Redesigning a nanobody against a DinB-like domain-containing protein

The starting design was a 114-residue nanobody (VHH) with no well-defined pose on its target, a DinB-like domain-containing protein. All structures and effects described here were computed from models of the interface rather than measured.

Target sequence: MTAAPPQAGEYPEPIQRFIDLVPAGDILRTLHEQGTETAVYLRSLSEDLGWARPADDRWSLRELVGHMLDTERVMVAAALHFGRGHECDMPGLNAQGWVDASEYDDRTLADLCNEFEPLRAANVQMFACLDTPDWLRTGTVDGAPYTPRGIAWFLAGHTNYHMDVARAEYA

Starting nanobody: DVQLQESGGGLVQAGGSLRLSCAASGSISSLRAIGWWRQAPGKEREFVARIRNNGKIRLADSVKGRFTISIDSAENTLALQMNRLKPEDTAVYYCFAVKRRAYWGQGTQVTVSS

The predicted pose of the binder on its target:
């Protein structure tokens, strides 16, 4: 089950671009290795790069990592509800508003990794405990349909997308 | 390219006060943030205080209630008023500024004697 990617209807069409970034294979292994690799990369950077922005209207690297933390929390909360059989509509993410409210710029990359790595590890364990039918239970986030499987692949792809941006535009 | 020049450091007795200044080469209003870090001998640099371009101020917990950070718009300078100084405040104090990256001054020595 965890090696079969989500099908149409398990996520909204606009997130297909993130799904497309996920390699074939076991999603639990992908998510686990990604958590470690992301933290290793970010900890290797000079803390001065935490302030870097590609342009004046773009997030700093610290804010970009903070956005990944916010996304993980919102979407895994939805995956938990749906995987437990609670068909509901969950509130969506206010990406820019939450970054603005958080002041992630004031936190070091190392400090943000100290949050990200255990957050990802705990979420992988939550997904690992889902039975096969639970992976396919459908709810909505801000009115758009998701399954826990769709969310797991979205998280992997979303992290890949932002880490590709970090490597290409911030270093 | 932002150039920063600190002044106002020196030797002071515990319980005393100092006022640090930082002159910036361009308008401070064009910066995303401006502030102070410090480095004690044998330690890593640590955050002290900063002002963001939206006016929000942050101070490290170790200096809250003792230090005040402000901008003098007419002089285009950043100031750090340091009151009730302790020997553990002894450090080189660096002005820093942020646009699309961080910029640092050369530092000014503050020594607090017991």
């Amino acid at each position: 089950m965890t090696a079969a990617p989500p099908q149409a209807g398990e996520y909204p069409e606009p997130i297909q671009r993130f799904i497309d970034l996920v390699p074939a294979g076991d999603i639990l292994r992908t998510l686990h290795e990604q958590g470690t690799e992301t933290a290793v990369y970010l900890r290797s950077l000079s803390e001065d790069l935490g302030w870097a922005r590609p342009a004046d209207d773009r997030w700093s690297l610290r804010e970009l990592v903070g956005h990944m933390l916010d996304t993980e929390r919102v979407m895994v909360a939805a995956a938990l509800h749906f995987g437990r059989g609670h068909e509901c509509d969950m509130p969506g993410l206010n990406a820019q508003g939450w970054v603005d409210a958080s002041e992630y710029d004031d936190r070091t990359l190392a400090d943000l990794c100290n949050e990200f790595e255990p957050l990802r590890a705990a979420n992988v364990q939550m997904f690992a405990c889902l039975d096969t039918p639970d992976w396919l239970r459908t709810g909505t986030v801000d009115g758009a349909p998701y399954t826990p499987r769709g969310i797991a692949w979205f998280l992997a792809g979303h992290t890949n997308y932002h880490m590709d941006v970090a490597r290409a535009e911030y270093a | 390219d932002v150039q920063l020049q600190e002044s106002g450091g020196g030797l002071v007795q515990a319980g005393g006060s100092l006022r640090l200044s930082c002159a910036a080469s361009g308008s401070i209003s064009s910066l995303r943030a401006i502030g102070w870090w410090r480095q004690a001998p044998g330690k890593e640099r640590e955050f002290v205080a900063r002002i963001r371009n939206n006016g929000k101020i942050r101070l490290a917990d170790s200096v809250k209630g003792r230090f005040t950070i402000s901008i003098d718009s007419a002089e285009n300078t950043l100031a750090l008023q340091m009151n009730r100084l302790k020997p553990e405040d002894t450090a080189v104090y660096y002005c820093f500024a942020v646009k699309r990256r961080a910029y640092w001054g050369q530092g000014t020595q503050v020594t607090v004697s017991s």

Numbering runs sequentially along each chain and follows no antibody scheme. Each step was compared with the baseline, the best design up to that point. Substituted residues always belong to the nanobody, and the target's residues are identified as such.

Step 1. In CDR2, Arg50 was changed to His. With the starting pose unsettled, the arginine had no contacts that could be trusted. The substitution was predicted to diminish binding and was dropped. The variant also lacked a reliable pose, so no particular interaction explained the result.

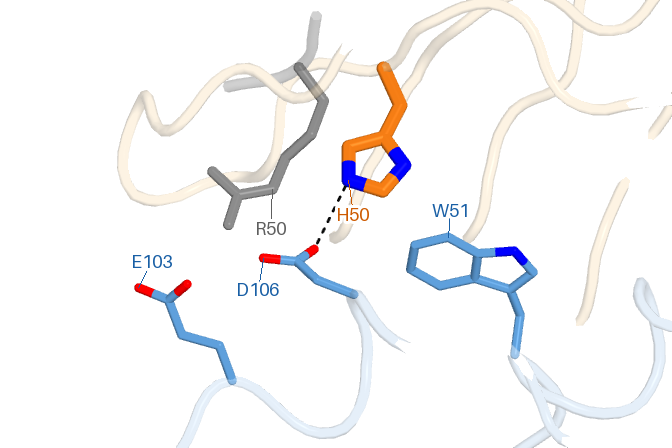
Arg50 to His near target Trp51, Glu103 and Asp106, with the old side chain gray, the new one orange and target residues blue, as in all close-ups. The close-ups each come from a single predicted structure, whose polar contacts are dashed; the text follows the consensus of the predictions, so the two can differ.

Step 2. The same Arg50 was changed to Leu, trading its charge for a hydrophobic side chain. This variant was predicted to bind more weakly, and its placement remained uncertain. Both replacements removed a positive charge, which may have mattered, but there were no dependable contacts to confirm it.

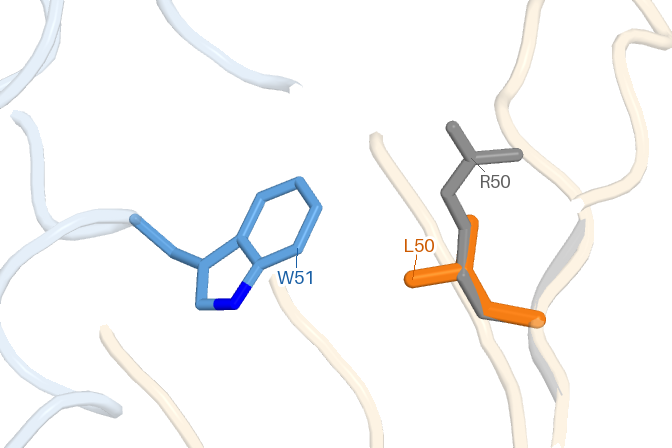
Arg50 to Leu near target Trp51, with the earlier nanobody overlaid on the variant's pose.

Step 3. Four substitutions were combined: Ser29 to Asp and Arg32 to Tyr in CDR1, and Asn54 to Asp and Lys56 to Arg in CDR2. None of the original residues had an established partner. Together they were predicted to diminish binding. The set made the nanobody more negative, but no clear pose emerged to show whether that was the cause.

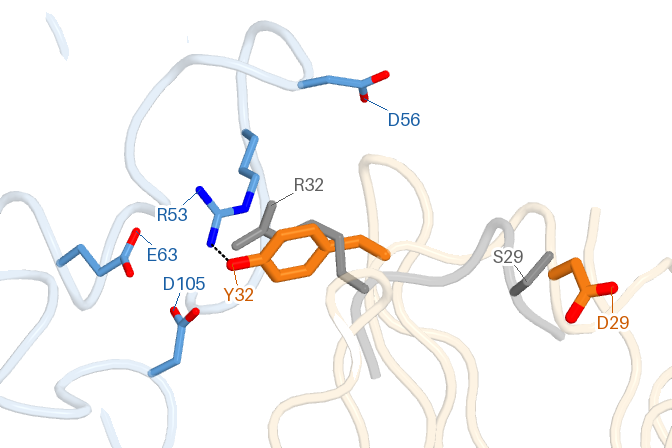
Arg32 to Tyr and Ser29 to Asp, with target Arg53, Asp56, Glu63 and Asp105.

Step 4. Arg32 to Tyr was tried alone, still on the unsettled starting design. Weaker binding was predicted, again without a trustworthy pose. The tyrosine was therefore unfavorable by itself here, for reasons the structure did not reveal.

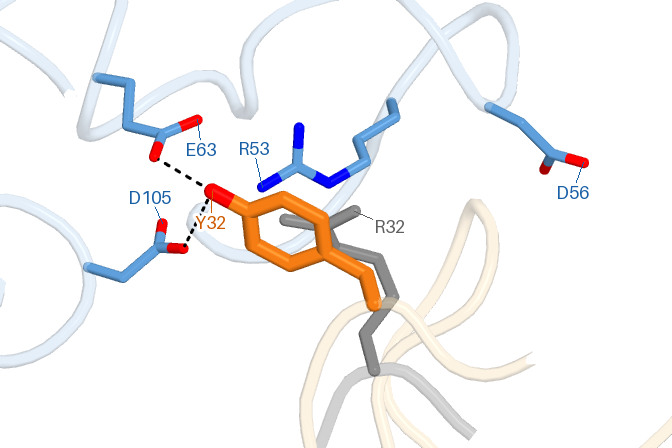
Arg32 to Tyr, with target Arg53, Asp56, Glu63 and Asp105.

Step 5. Substitutions were made in all three loops: Arg32 to His, Arg58 to Asn, Val98 to Ser and Ala102 to Pro. None of these positions had known contacts. The combination was predicted to diminish binding. It too failed to settle on the target, and the starting design remained the baseline.

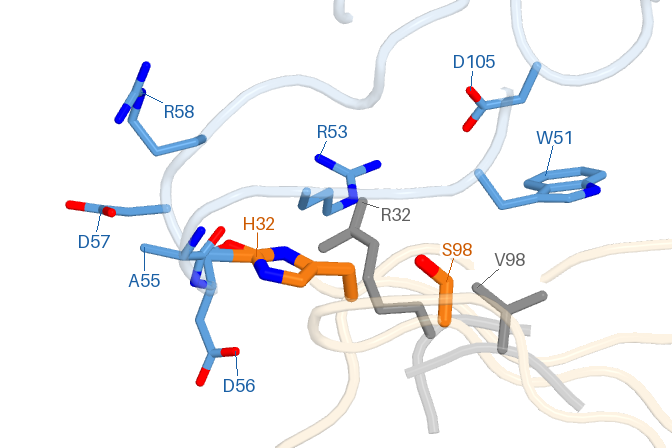
Arg32 to His and Val98 to Ser, with target Trp51, Arg53, Ala55, Asp56, Asp57, Arg58 and Asp105.

Step 6. Ala33, a small CDR1 residue with no assigned partner, was changed to Lys. This was predicted to boost binding greatly, and the variant became the baseline. A well-defined pose appeared, in which Lys33 formed salt bridges with target Asp105 and Asp106, lay against Asp105 and hydrogen-bonded to its backbone. A long, positive side chain probably anchored the nanobody on this acidic patch in a way that alanine could not. In the same pose, CDR3 met target Trp51 and the loop following it.

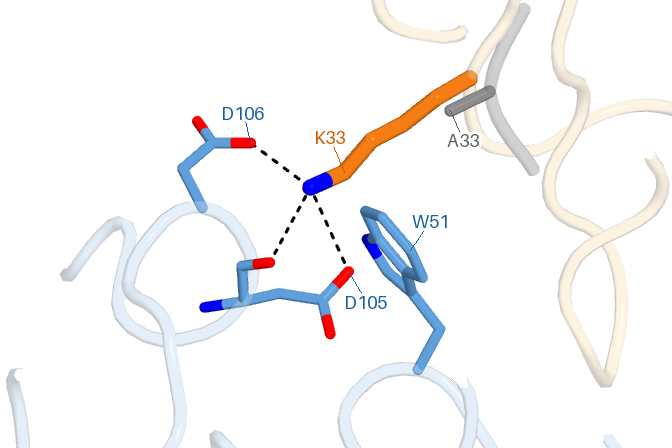
Ala33 to Lys, with target Trp51, Asp105 and Asp106.

Step 7. Lys33 to His was combined with Arg52 to Trp, Phe96 to Asn and Arg100 to Tyr. Lys33 had held the target's aspartate pair, Arg52 had grazed target Glu103, and Phe96 had rested on target Trp51. Arg100 had hydrogen-bonded to the backbone of target Arg53 and Pro54 and lain along Ala55 and Asp56. The variant was predicted to bind far more weakly and was discarded. Its pose was no longer reliable, plausibly because several parts of the interface were disturbed at once.

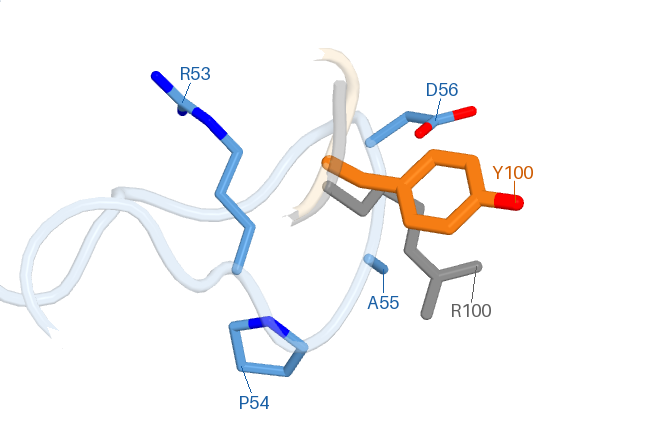
Arg100 to Tyr, with the variant overlaid on the baseline's pose beside target Arg53, Pro54, Ala55 and Asp56.

Step 8. The substitutions were Arg32 to His, Arg50 to His, Arg52 to Lys and Val98 to Thr. Arg32 had packed against target Arg53, despite their like charges, and hydrogen-bonded to the backbone of target Asp56. Arg50 had formed salt bridges with target Glu103 and Asp106, Arg52 had only brushed that Glu103, and Val98 had touched target Trp51. The set was predicted to boost binding, and all four were carried forward. His32 kept the arginine's contacts without the charge conflict, and Thr98 stayed on the tryptophan. His50 hardly reached the target, but Lys52 took over its acidic partners, and the nanobody's Lys99 gained a salt bridge to target Asp56. The gain may have come from this rearranged charge pairing, though no substitution was isolated.

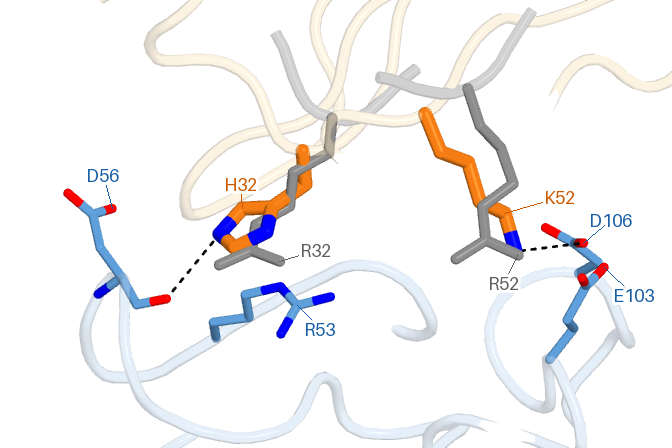
Arg32 to His and Arg52 to Lys, with target Arg53, Asp56, Glu103 and Asp106.

Step 9. In CDR3, Arg100 was changed to Ser. The arginine had made a backbone-to-backbone hydrogen bond with target Arg53, bonded to the backbone of target Pro54 and packed against target Ala55. The prediction was for weaker binding, so Arg100 stayed. Serine preserved only the main-chain bond, and neighboring Lys99 lost its salt bridge to target Asp56. The long arginine side chain apparently helped hold CDR3 against this target loop.

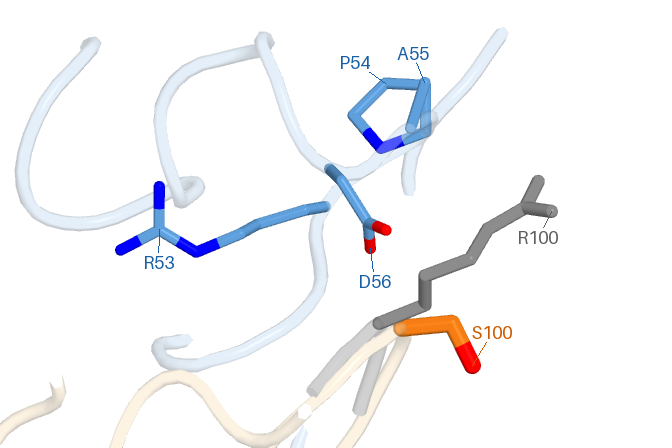
Arg100 to Ser, with target Arg53, Pro54, Ala55 and Asp56.

Step 10. Lys99 to Arg was paired with Ala102 to Val. The lysine had packed against target Asp56 and formed a salt bridge with it, while the alanine had touched target Asp48 and Trp51. The pair was predicted to boost binding and entered the baseline. Both new residues kept the same partners, so the contacts alone did not explain the gain. Valine may have covered more of the tryptophan, or arginine's broad charged group may have suited the aspartate better.

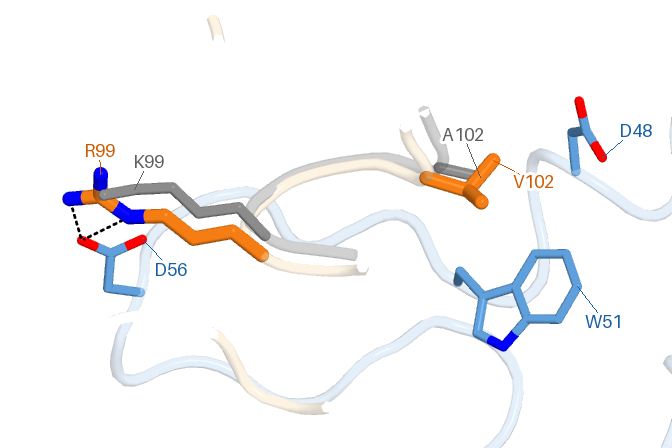
Lys99 to Arg and Ala102 to Val, with target Asp48, Trp51 and Asp56.

Step 11. Thr98, which sat against target Trp51, was changed to Met. This substitution alone was predicted to diminish binding sharply, and it was rejected. The nanobody no longer had a settled pose. Since both valine and threonine had fitted here, the space probably suited a compact, branched side chain and could not accommodate the longer methionine.

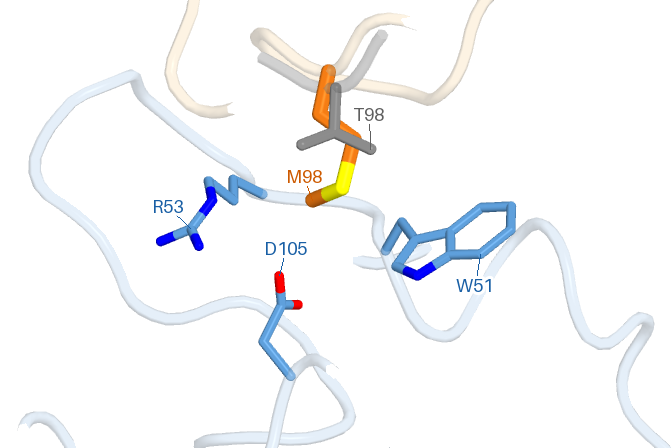
Thr98 to Met, with target Trp51, Arg53 and Asp105.

Step 12. Lys33 to Ala was combined with Arg58 to Asn. Lys33 had engaged target Asp105 and Asp106, and Arg58 in CDR2 had also formed a salt bridge with that Asp106. The variant was predicted to bind much more weakly and was set aside. No dependable pose remained, most likely because both substitutions stripped positive charge from the same acidic patch.

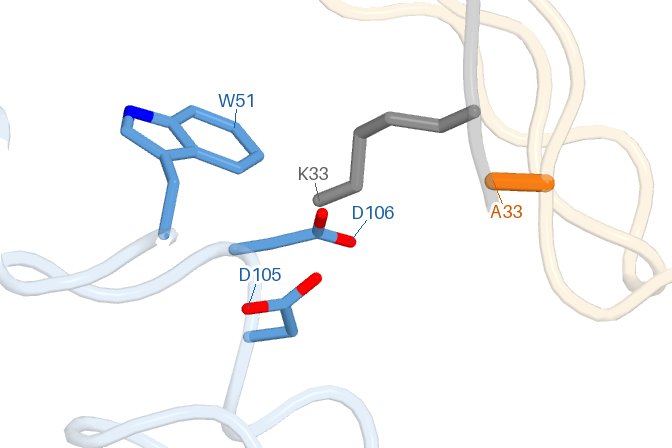
Lys33 to Ala, with target Trp51, Asp105 and Asp106.

Step 13. Lys33 to Ser was tried with Val102 to Pro, altering the partner of the target's aspartate pair and a residue lying on target Asp48 and Trp51. Binding was predicted to diminish, leaving the baseline unchanged. Ser33 made no lasting contact, whereas Pro102 kept the valine's partners. The nanobody's Trp104 came away from target Trp51, and His32 exchanged its hydrogen bond to the target Asp56 backbone for one to target Arg53. Losing the lysine's salt bridges was a likely cost, though proline may have contributed. A pose could evidently survive without Lys33 in this background, which still had Arg58.

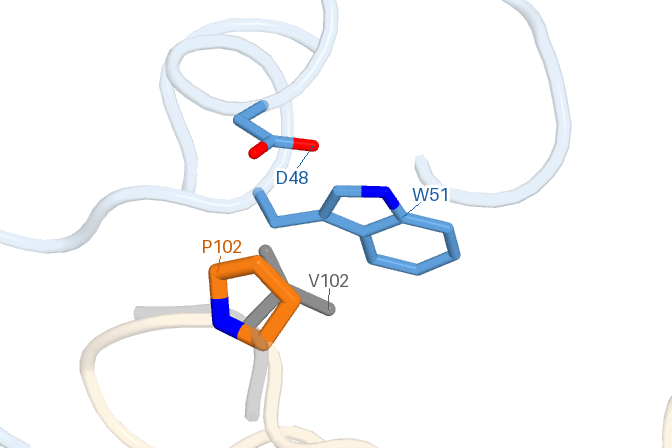
Val102 to Pro, with target Asp48 and Trp51.

Step 14. Thr98 to Ser and Arg99 to Glu were made together. The threonine had touched target Trp51, and the arginine had packed and formed a salt bridge with target Asp56. Far weaker binding was predicted, and neither was kept. The pose became uncertain. Glutamate would be expected to repel the aspartate, and serine offered the tryptophan less surface, so either or both could have been responsible.

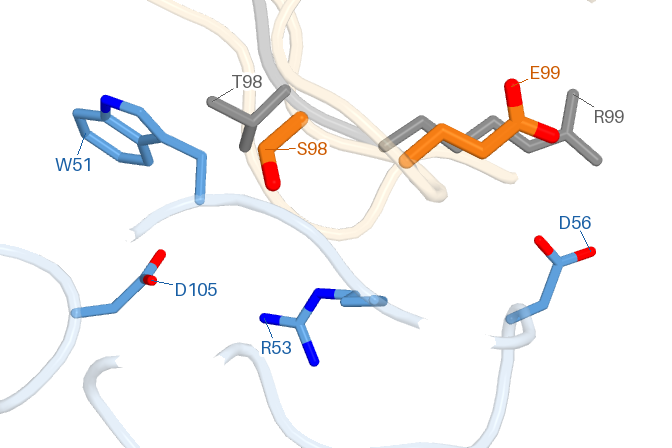
Arg99 to Glu and Thr98 to Ser, with target Trp51, Arg53, Asp56 and Asp105.

Step 15. His32 to Arg and His50 to Arg restored two starting residues. His32 had lain against target Arg53 and bonded to the backbone of target Asp56, while His50 had scarcely reached target Asp106. The variant was predicted to bind more tightly and became the baseline. Arg32 kept the histidine's contacts, though it again placed like charges close together. Arg50 regained salt bridges to target Glu103 and Asp106, and Lys33 and Arg58 packed against target Asp105 and Asp106, respectively. Lys52 gave up its bridge to that Asp106, and Arg99 lost its packing on target Asp56 but kept the salt bridge. Fuller engagement of the acidic patch was the likely benefit. In hindsight, the gain in step 8 probably owed more to Lys52 or Thr98 than to the histidines.

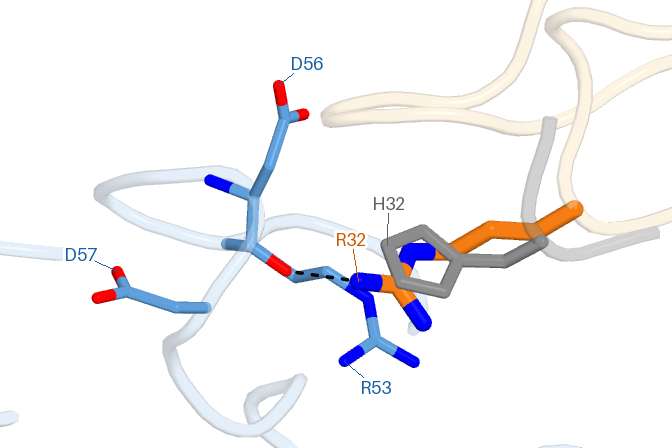
His32 to Arg, with target Arg53, Asp56 and Asp57.

Step 16. Arg100 to Trp was combined with Val102 to Leu. Arg100 had run along the target loop from Arg53 to Asp56, and Val102 had rested on target Asp48 and Trp51. The pair was predicted to diminish binding greatly and was not retained. No clear pose was found. Tryptophan could not mimic arginine's flexible, charged side chain, and leucine may have crowded its site, but their effects could not be separated.

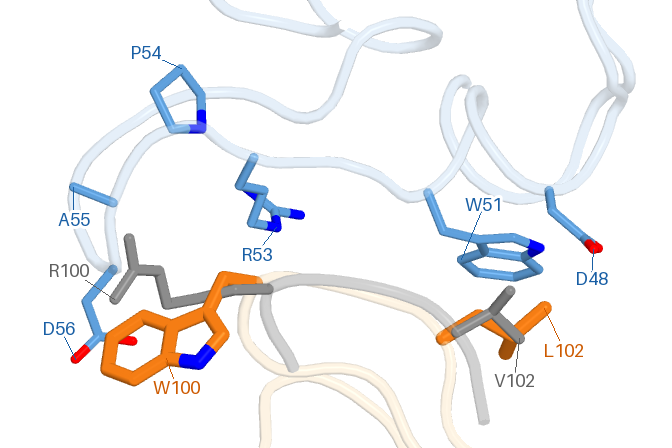
Arg100 to Trp and Val102 to Leu, with target Asp48, Trp51, Arg53, Pro54, Ala55 and Asp56.

Step 17. Arg50 to Ser was paired with Arg101 to Tyr. Arg50 had formed salt bridges with target Glu103 and Asp106, while Arg101 had only skimmed target Trp51 and Ala52. This design was predicted to bind more weakly, so the baseline held. Ser50 made only a faint contact with target Asp106, and Tyr101 had no consistent partner. Lys33 gained a salt bridge to target Glu103 but lost its packing and backbone bond at Asp105, while the nanobody's Trp37 picked up contacts with target Asp106 and Thr108. These shifts apparently did not make up for the missing Arg50 salt bridges.

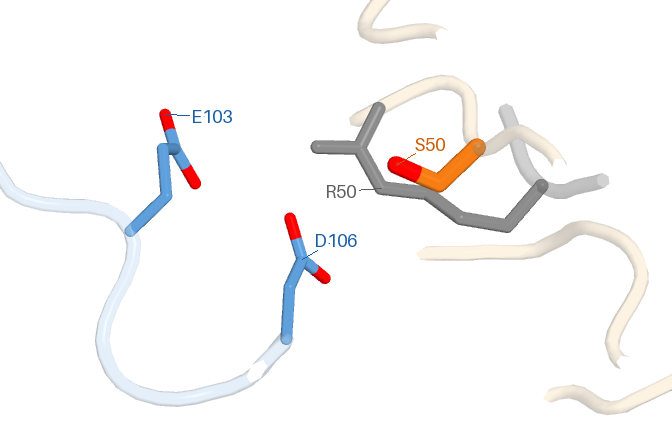
Arg50 to Ser, with target Glu103 and Asp106.

Step 18. Arg99 to Gly and Arg100 to Lys altered the residue paired with target Asp56 and its neighbor, which gripped the target loop from Arg53 onward. The combination was predicted to diminish binding severely and was dropped. The pose was lost. Glycine removed the charged side chain and may have loosened CDR3, while lysine offered fewer hydrogen-bond donors than arginine.

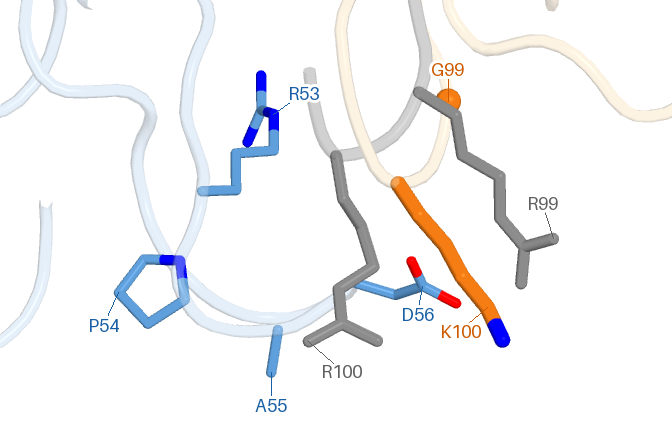
Arg100 to Lys and Arg99 to Gly, with target Arg53, Pro54, Ala55 and Asp56.

The best design overall was the one from step 15. It had a confidently modelled interface and was predicted to bind far more tightly than the start, from which it differed by Ala33 to Lys, Arg52 to Lys, Val98 to Thr, Lys99 to Arg and Ala102 to Val.

Final nanobody: DVQLQESGGGLVQAGGSLRLSCAASGSISSLRKIGWWRQAPGKEREFVARIKNNGKIRLADSVKGRFTISIDSAENTLALQMNRLKPEDTAVYYCFATRRRVYWGQGTQVTVSS

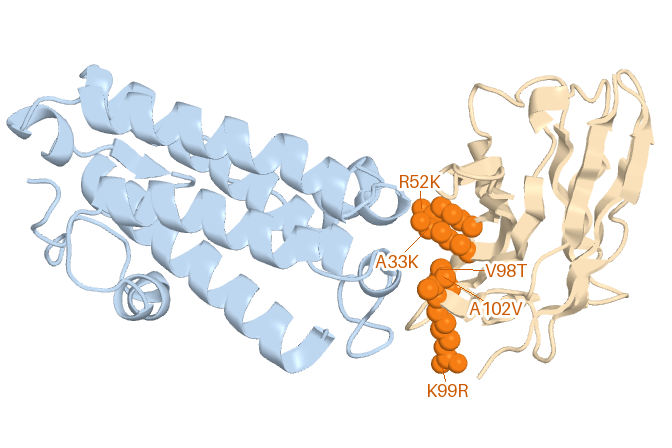
The whole final complex, with the target pale blue, the nanobody pale orange and the side chains that differ from the start as orange spheres.

The predictions favored a binder that met three features of this target. The first was the acidic patch of Glu103, Asp105 and Asp106, which suited long, positive side chains. The nanobody's Lys33 had the clearest support there, joined by Arg50, Lys52, Lys56 and Arg58. The second was target Trp51, which suited close aromatic and nonpolar packing from the nanobody's Trp37, Phe96, Thr98, Val102 and Trp104, the last also hydrogen-bonding to target Asp48. The third was the target loop from Arg53 to Asp56, where the nanobody's Arg32 and Arg100 bonded to the backbone and Arg99 paired with the aspartate.

The predictions argued against lengthening the side chain at nanobody position 98 to methionine and against replacing Arg100. On the evidence of combined substitutions, they also disfavored removing positive charge from positions 33, 50, 58 or 99, and especially placing an acidic residue opposite target Asp56.